Designing a minibinder against a Rhizobium ClpX-type ZB domain-containing protein

The surface that the binder covers is made up of a long helix, a neighbouring strand and nearby loops, with a mix of charged, polar and nonpolar side chains. It belongs to a ClpX-type ZB domain-containing protein from an unclassified Rhizobium, and the sequence used may be just one domain of that protein.

Target sequence: MLFDYGTPYNALRIKHGSRLPEVSWGFTIRVGWYPLVNEMLDRIAKDYPSVRFQRIGALSGWLRLEHSGAPLDANAHMRFRRMIQGFVTQSLVTCEECGSTHADYVDATAYGCGTAMNRTLCADCVRVFEKFVYADRERRRQEFVHDHS

Starting binder, 68 residues: MSEEEIIRKLNSANIERIIIKNSEGDLMAVWRLREEDGDRYFVLGDYGELREVSEDELREIVAEFLAA

Folding the sequences together gives this model.
Amino acid sequence: MLFDYGTPYNALRIKHGSRLPEVSWGFTIRVGWYPLVNEMLDRIAKDYPSVRFQRIGALSGWLRLEHSGAPLDANAHMRFRRMIQGFVTQSLVTCEECGSTHADYVDATAYGCGTAMNRTLCADCVRVFEKFVYADRERRRQEFVHDHS
Amino acid sequence: MSEEEIIRKLNSANIERIIIKNSEGDLMAVWRLREEDGDRYFVLGDYGELREVSEDELREIVAEFLAA
């Protein structure tokens, strides 16, 4: 096999198989949420084995899921929905980059970024994010000065 | 309201996020957006999308969630 077994994505793919999105653009979360999603998929394999995901991604700092195969029974569907919402809600306090459970919402527009850059980060990863944004703004400023000097 | 509009309003200083835990240890989240013409409430849907709910619907959702 050409893929590195040590990569976090390949480990999820090997373990969970067809439950993961078939297309690469369906799986767009950052590595800090991989343990959370692994736990969710473990529960699904055990309790809801016909569920498959078409999307496991991020939207503005929390987990965005699209699935098929949910239980048809109303009570079972309610329990499934509640379980899914629990993991999505947990993503609101889980750092997207490192998985720390001491994370909070980061408004990227405060840094001059679009809302697509909104995310959930712990304090340490916020500092990394800030350094990236400030370095990128300085590079763009340097390019502008050069082009108009 | 489009999802993009909702997200822009979530960056507003007038929003409160509440995470509620039931006796089983499950979590849910509620957002309250205070606007000039009244409060607006949002919950997470099954796909992680925000959906707006009325105060009456929210009360039912929370009561059912806490009863579990």

All structures and effects described here are computed from predictions of the interface, and none is measured. Each variant is built on the best design so far, called the reference, and compared with it. Mutations are always in the binder. The first reference is the starting design, which has no reliable placement on the target.

What does E3→V do in the binder's first helix, where the glutamate has no assignable contacts? Predicted affinity decreases. The variant cannot be placed reliably either, so contacts offer no explanation.

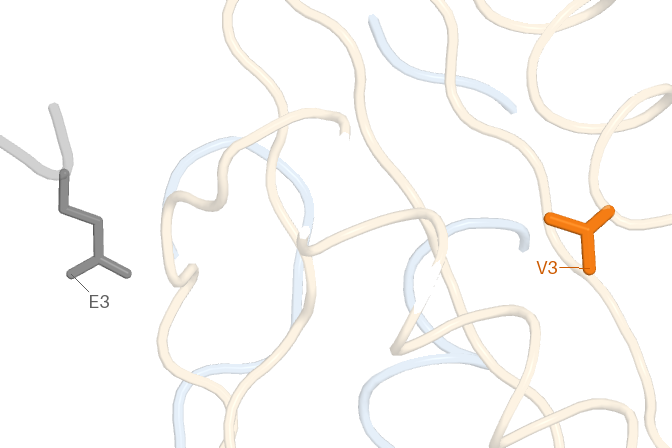
E3→V, with the old binder laid onto the new pose and no target residue near enough to draw; close-ups show the old side chain in gray, the new in orange and target residues in blue. The close-ups each come from a single predicted structure, whose polar contacts are dashed; the discussion ignores those that don't recur across predictions.

How does W31→G fare, removing a large side chain with no known partners from the second strand? It is predicted to weaken binding. The pose stays uncertain, though glycine generally suits strands poorly and may loosen the fold.

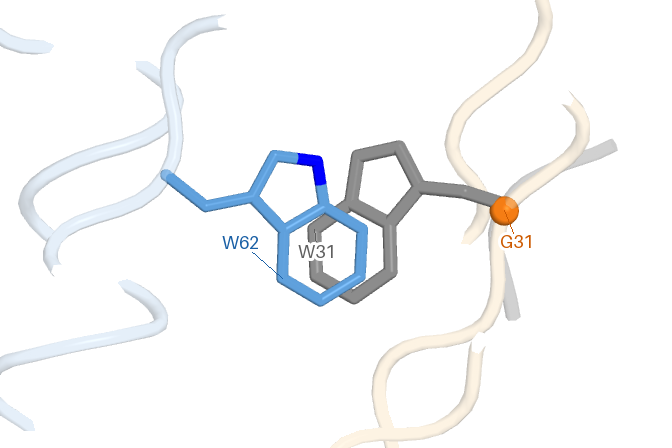
W31→G near target W62, with the old binder laid onto the new pose.

What about E3→W/L44→N, in the first helix and third strand, both without established contacts? The modelled interface deteriorates. There is still no trustworthy pose, and the effects of the two mutations cannot be separated.

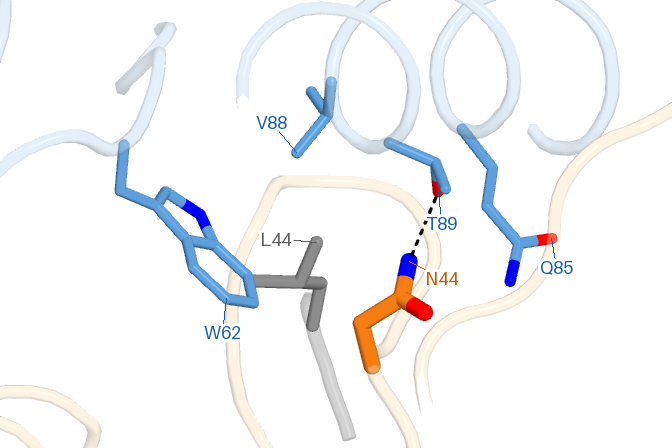
L44→N near target W62, Q85, V88 and T89.

Does I7→L/R17→I make a difference, changing first-helix and first-strand residues whose partners are unknown? Predicted affinity stays about the same. Placement remains unresolved, so this says little about what either position needs.

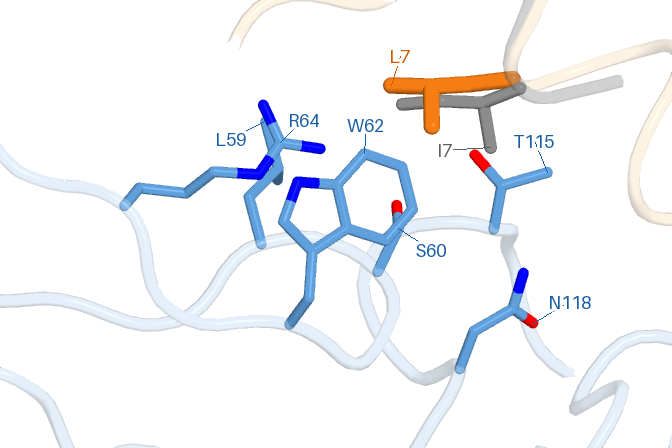
I7→L near target S60, W62, R64 and T115.

What follows from E64→A, which trims a second-helix glutamate with no defined contacts? The modelled interface is essentially unchanged, and the binder's position is as doubtful as before.

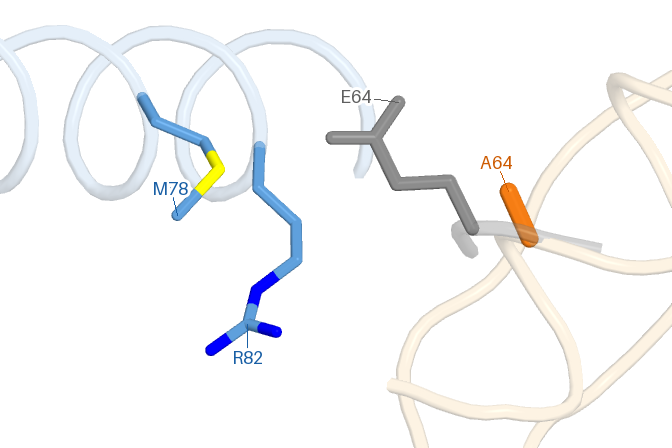
E64→A near target M78 and R82.

How does the design respond to M28→D/A68→G, in the second strand and at the chain's end, neither with known partners? The pair is expected to reduce affinity. No dependable pose emerges to show which mutation is responsible.

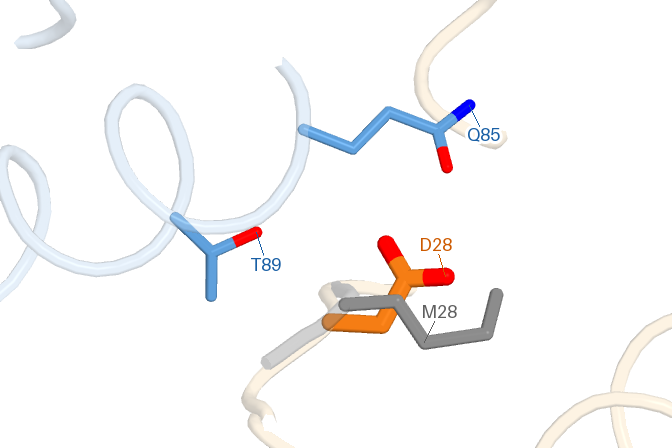
M28→D near target Q85 and T89.

What happens with D46→Q, which puts a longer, neutral side chain in place of a loop aspartate with no assigned contacts? Predicted affinity holds roughly level, and the complex remains poorly defined.

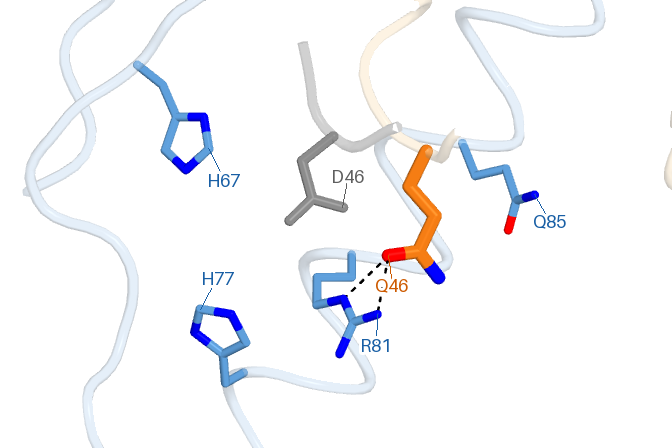
D46→Q near target H67, H77, R81 and Q85.

And E3→D, which shortens the unplaced first-helix glutamate but keeps its charge? Little change in binding is predicted. Again there is no pose firm enough to interpret.

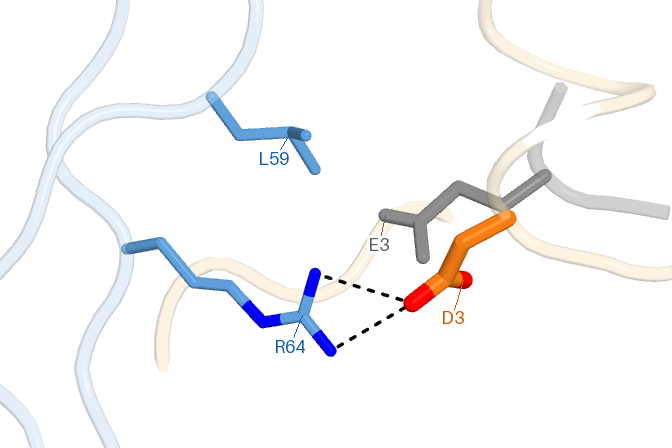
E3→D near target L59 and R64.

What does D46→E do, lengthening the unplaced loop aspartate while keeping its charge? It is expected to enhance affinity, and this variant becomes the reference. The binder now has a credible pose, with E46 resting against target R81 and I84. Since glutamine has similar length and made no difference, the gain probably needs both reach and a negative charge near the arginine.

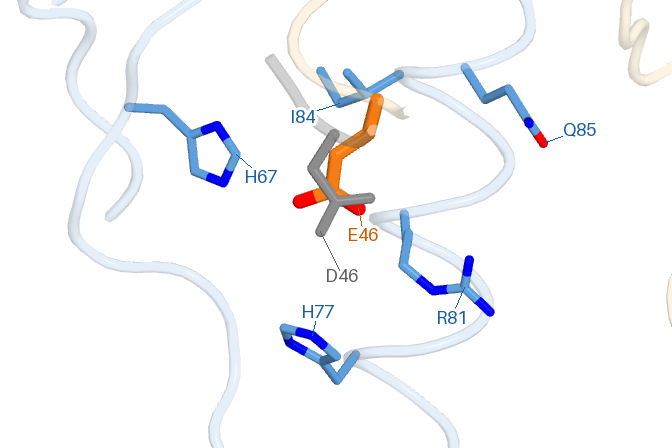
D46→E near target H67, R81, I84 and Q85.

What comes of D26→Y, at a binder loop residue that lies against target R82? Predicted affinity increases, and the mutation is carried forward. Y26 hydrogen-bonds to target R43 and packs against R82, M83 and G86. Binder E24 gains a salt bridge to target R82, while binder I19 loses contact with target T89. The ring probably helps by covering helix surface that aspartate cannot reach, including the space above the glycine.

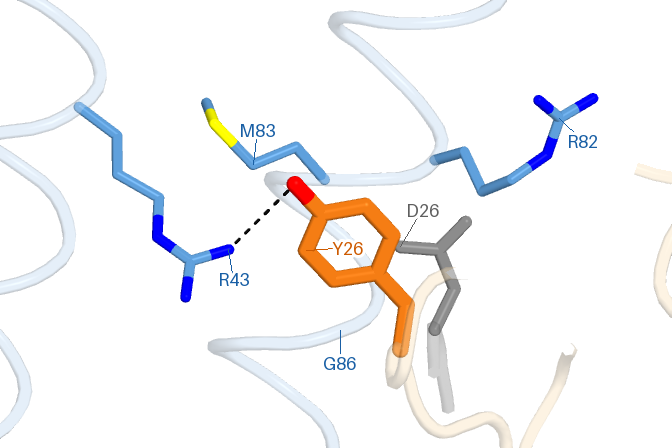
D26→Y near target R43, R82, M83 and G86.

Does E64→Y matter, given that the glutamate only grazes target M78 and R82? The modelled interface scores about as before, so the reference stands. The tyrosine does settle against M78, but this position appears to be a peripheral one where extra contact adds little.

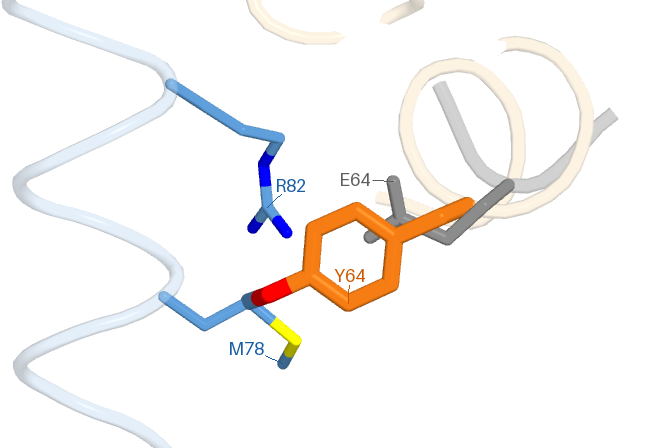
E64→Y near target M78 and R82.

What is the effect of M28→L, where the methionine just brushes target Q85 and T89? It is predicted to weaken binding sharply. Leucine packs against Q85, but binder E24 loses its salt bridge to target R82, and binder A68 also leaves that arginine. The branched side chain may fit less easily than flexible methionine and shift the binder.

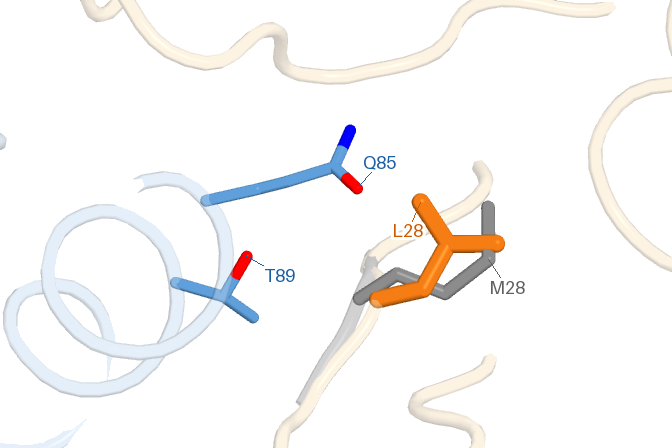
M28→L near target Q85 and T89.

How does Y26→W/E46→Q compare? In the reference, the tyrosine hydrogen-bonds to target R43 and lies on R82, M83 and G86, while the glutamate packs on target R81, I84 and Q85 and forms a salt bridge with R81. Predicted affinity decreases. W26 touches target R43, M83, G86 and F87 without the hydrogen bond, and Q46 keeps only its packing on R81 and I84. The salt bridge from binder E24 also disappears. Lost polar interactions are a plausible cause, but neither mutation can be blamed alone.

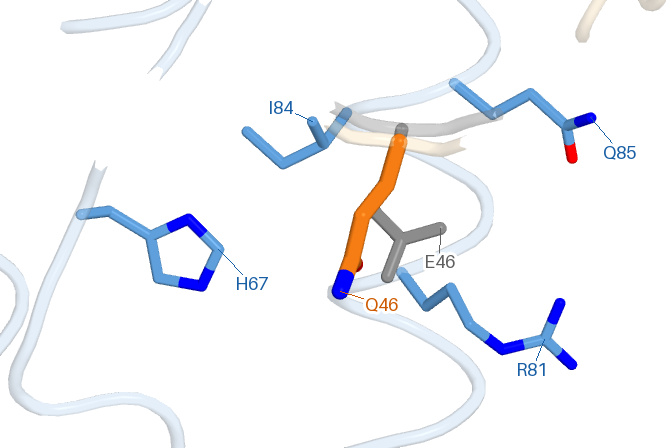
E46→Q near target H67, R81, I84 and Q85.

What if E46→K is made alone, at the glutamate that pairs with target R81 and packs on I84 and Q85? The modelled interface deteriorates severely. The binder can no longer be placed with confidence, probably because an attraction to R81 has become a repulsion.

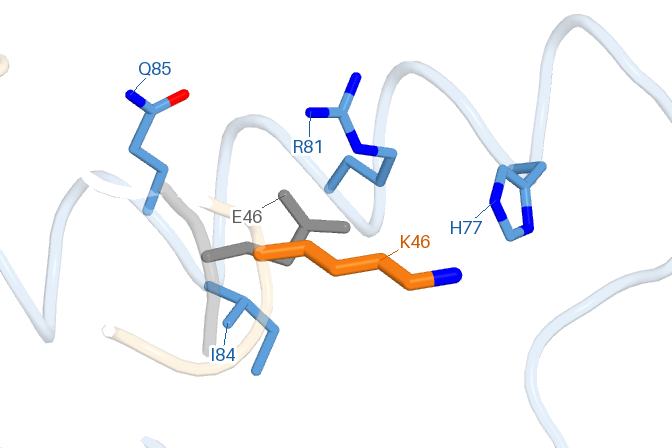
E46→K near target H77, R81, I84 and Q85.

What about N22→Y/L50→I, where the loop asparagine scarcely reaches target R82 and the fourth-strand leucine rests on target W62? Predicted affinity increases greatly, and both mutations enter the reference. Y22 packs against R82 and hydrogen-bonds to it, while I50 stays on W62. Binder Y26 gives up target R43 and R82 and gains T89 and Q90. Binder I19 regains target T89, and the E24 salt bridge is lost. An aromatic ring suits an arginine's flat face, and isoleucine suits a strand, so either mutation or both could account for the gain.

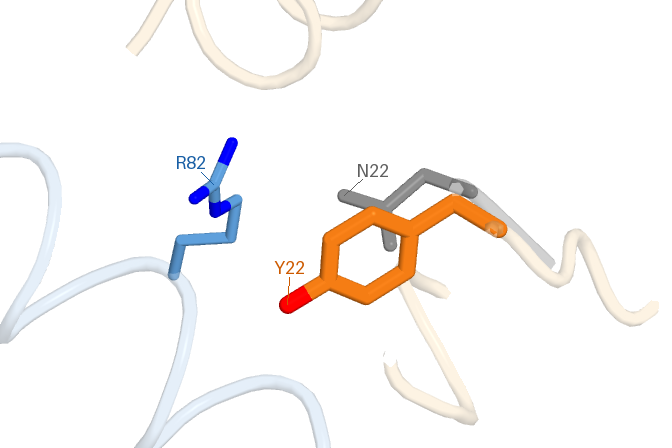
N22→Y beside target R82.

What does I7→N do to a first-helix residue now packed against target S60, W62 and T115? It is expected to reduce affinity drastically, and the pose becomes unreliable. Polar asparagine is probably a poor substitute for a nonpolar side chain against the tryptophan.

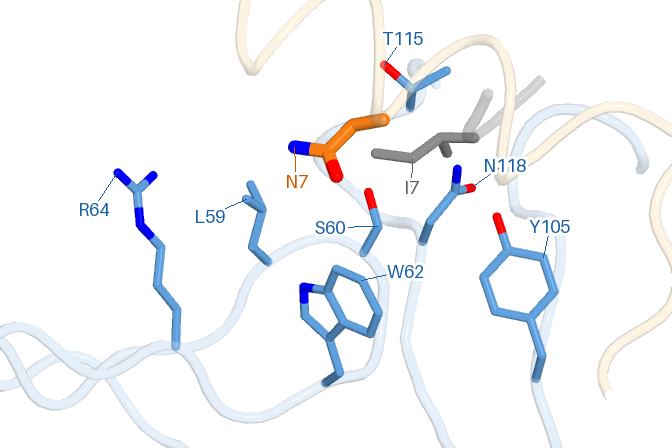
I7→N near target S60, W62 and T115.

How does L44→R/E46→K fare, when the leucine sits on target W62, V88 and L92, and the glutamate contacts target I84 and Q85 and pairs with R81? Predicted affinity decreases steeply, and no credible pose survives. Arginine seems ill suited to that nonpolar patch, but E46→K was already very damaging alone in the previous reference, so the share due to L44→R is unknown.

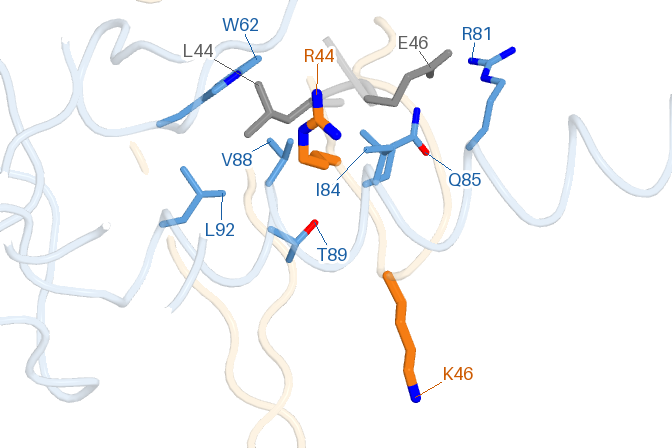
L44→R/E46→K near target W62, R81, I84, V88 and L92.

Does E46→R behave differently, replacing the same partner of target R81, I84 and Q85? It too is predicted to weaken binding greatly, leaving the binder without a defined position. The agreement between lysine and arginine points to positive charge as the likely problem.

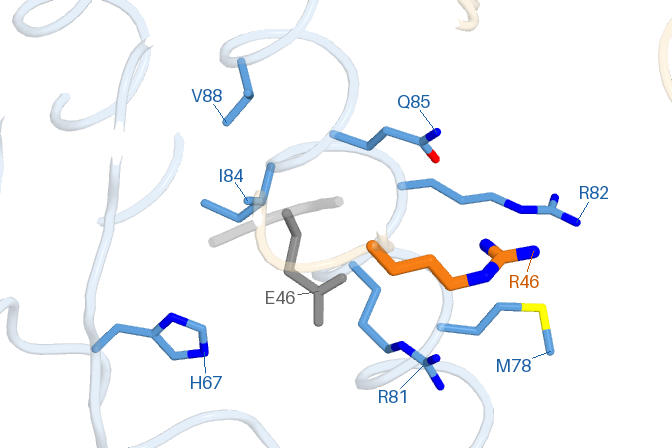
E46→R near target R81, R82, I84 and Q85.

What happens with G48→Q, at a fourth-strand glycine whose backbone hydrogen-bonds to target W62 and R64? The modelled interface deteriorates markedly, and the pose is no longer dependable. A side chain here may keep the binder from approaching the target strand closely, or may disfavor a backbone shape that glycine allows.

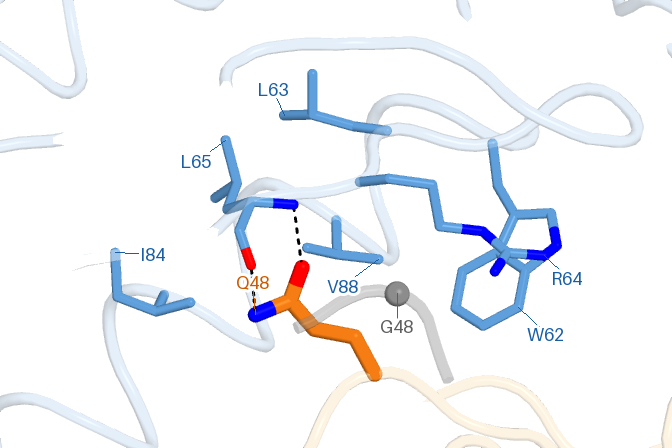
G48→Q near target W62, L63, R64 and L65.

The best design overall is the N22→Y/L50→I variant, which differs from the start by N22→Y/D26→Y/D46→E/L50→I. It has a confident modelled interface and is predicted to bind far more strongly than the starting design.

Final binder: MSEEEIIRKLNSANIERIIIKYSEGYLMAVWRLREEDGDRYFVLGEYGEIREVSEDELREIVAEFLAA

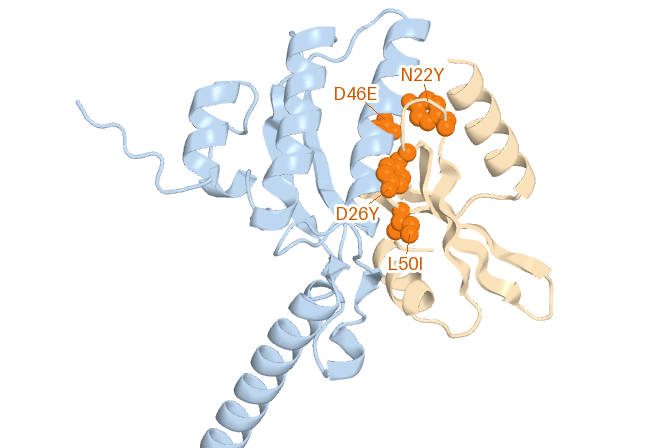
The whole final complex, with the target in pale blue, the binder in pale orange and the side chains that differ from the start as orange spheres.

Along the target's helix, the predictions favor glutamate at binder position 46, with the length and charge to pair with target R81. They also favor tyrosine at binder position 26, which ends up over target G86, T89, Q90 and V93. Binder Y22 engages target R82, though it was tested only together with I50. Binder F65, never varied, also lies along this helix, whereas position 64 accepts different side chains with little effect.

Around target W62, the predictions favor nonpolar packing, supplied by binder I7, L10, L44 and I50, with L44 extending to target V88 and L92 and binder W31 also covering L92. Glycine at binder position 48 goes with close backbone bonding to the target strand, and neighbouring Y47 adds a backbone bond to target L65. In the final model, binder E3 and R17 form salt bridges with target R64 and D104, though their value in this pose is untested. The changes to avoid, by these predictions, are a positive charge at binder position 46, a polar residue such as asparagine at 7, glutamine in place of G48, leucine in place of M28, and the removal of the W31 side chain.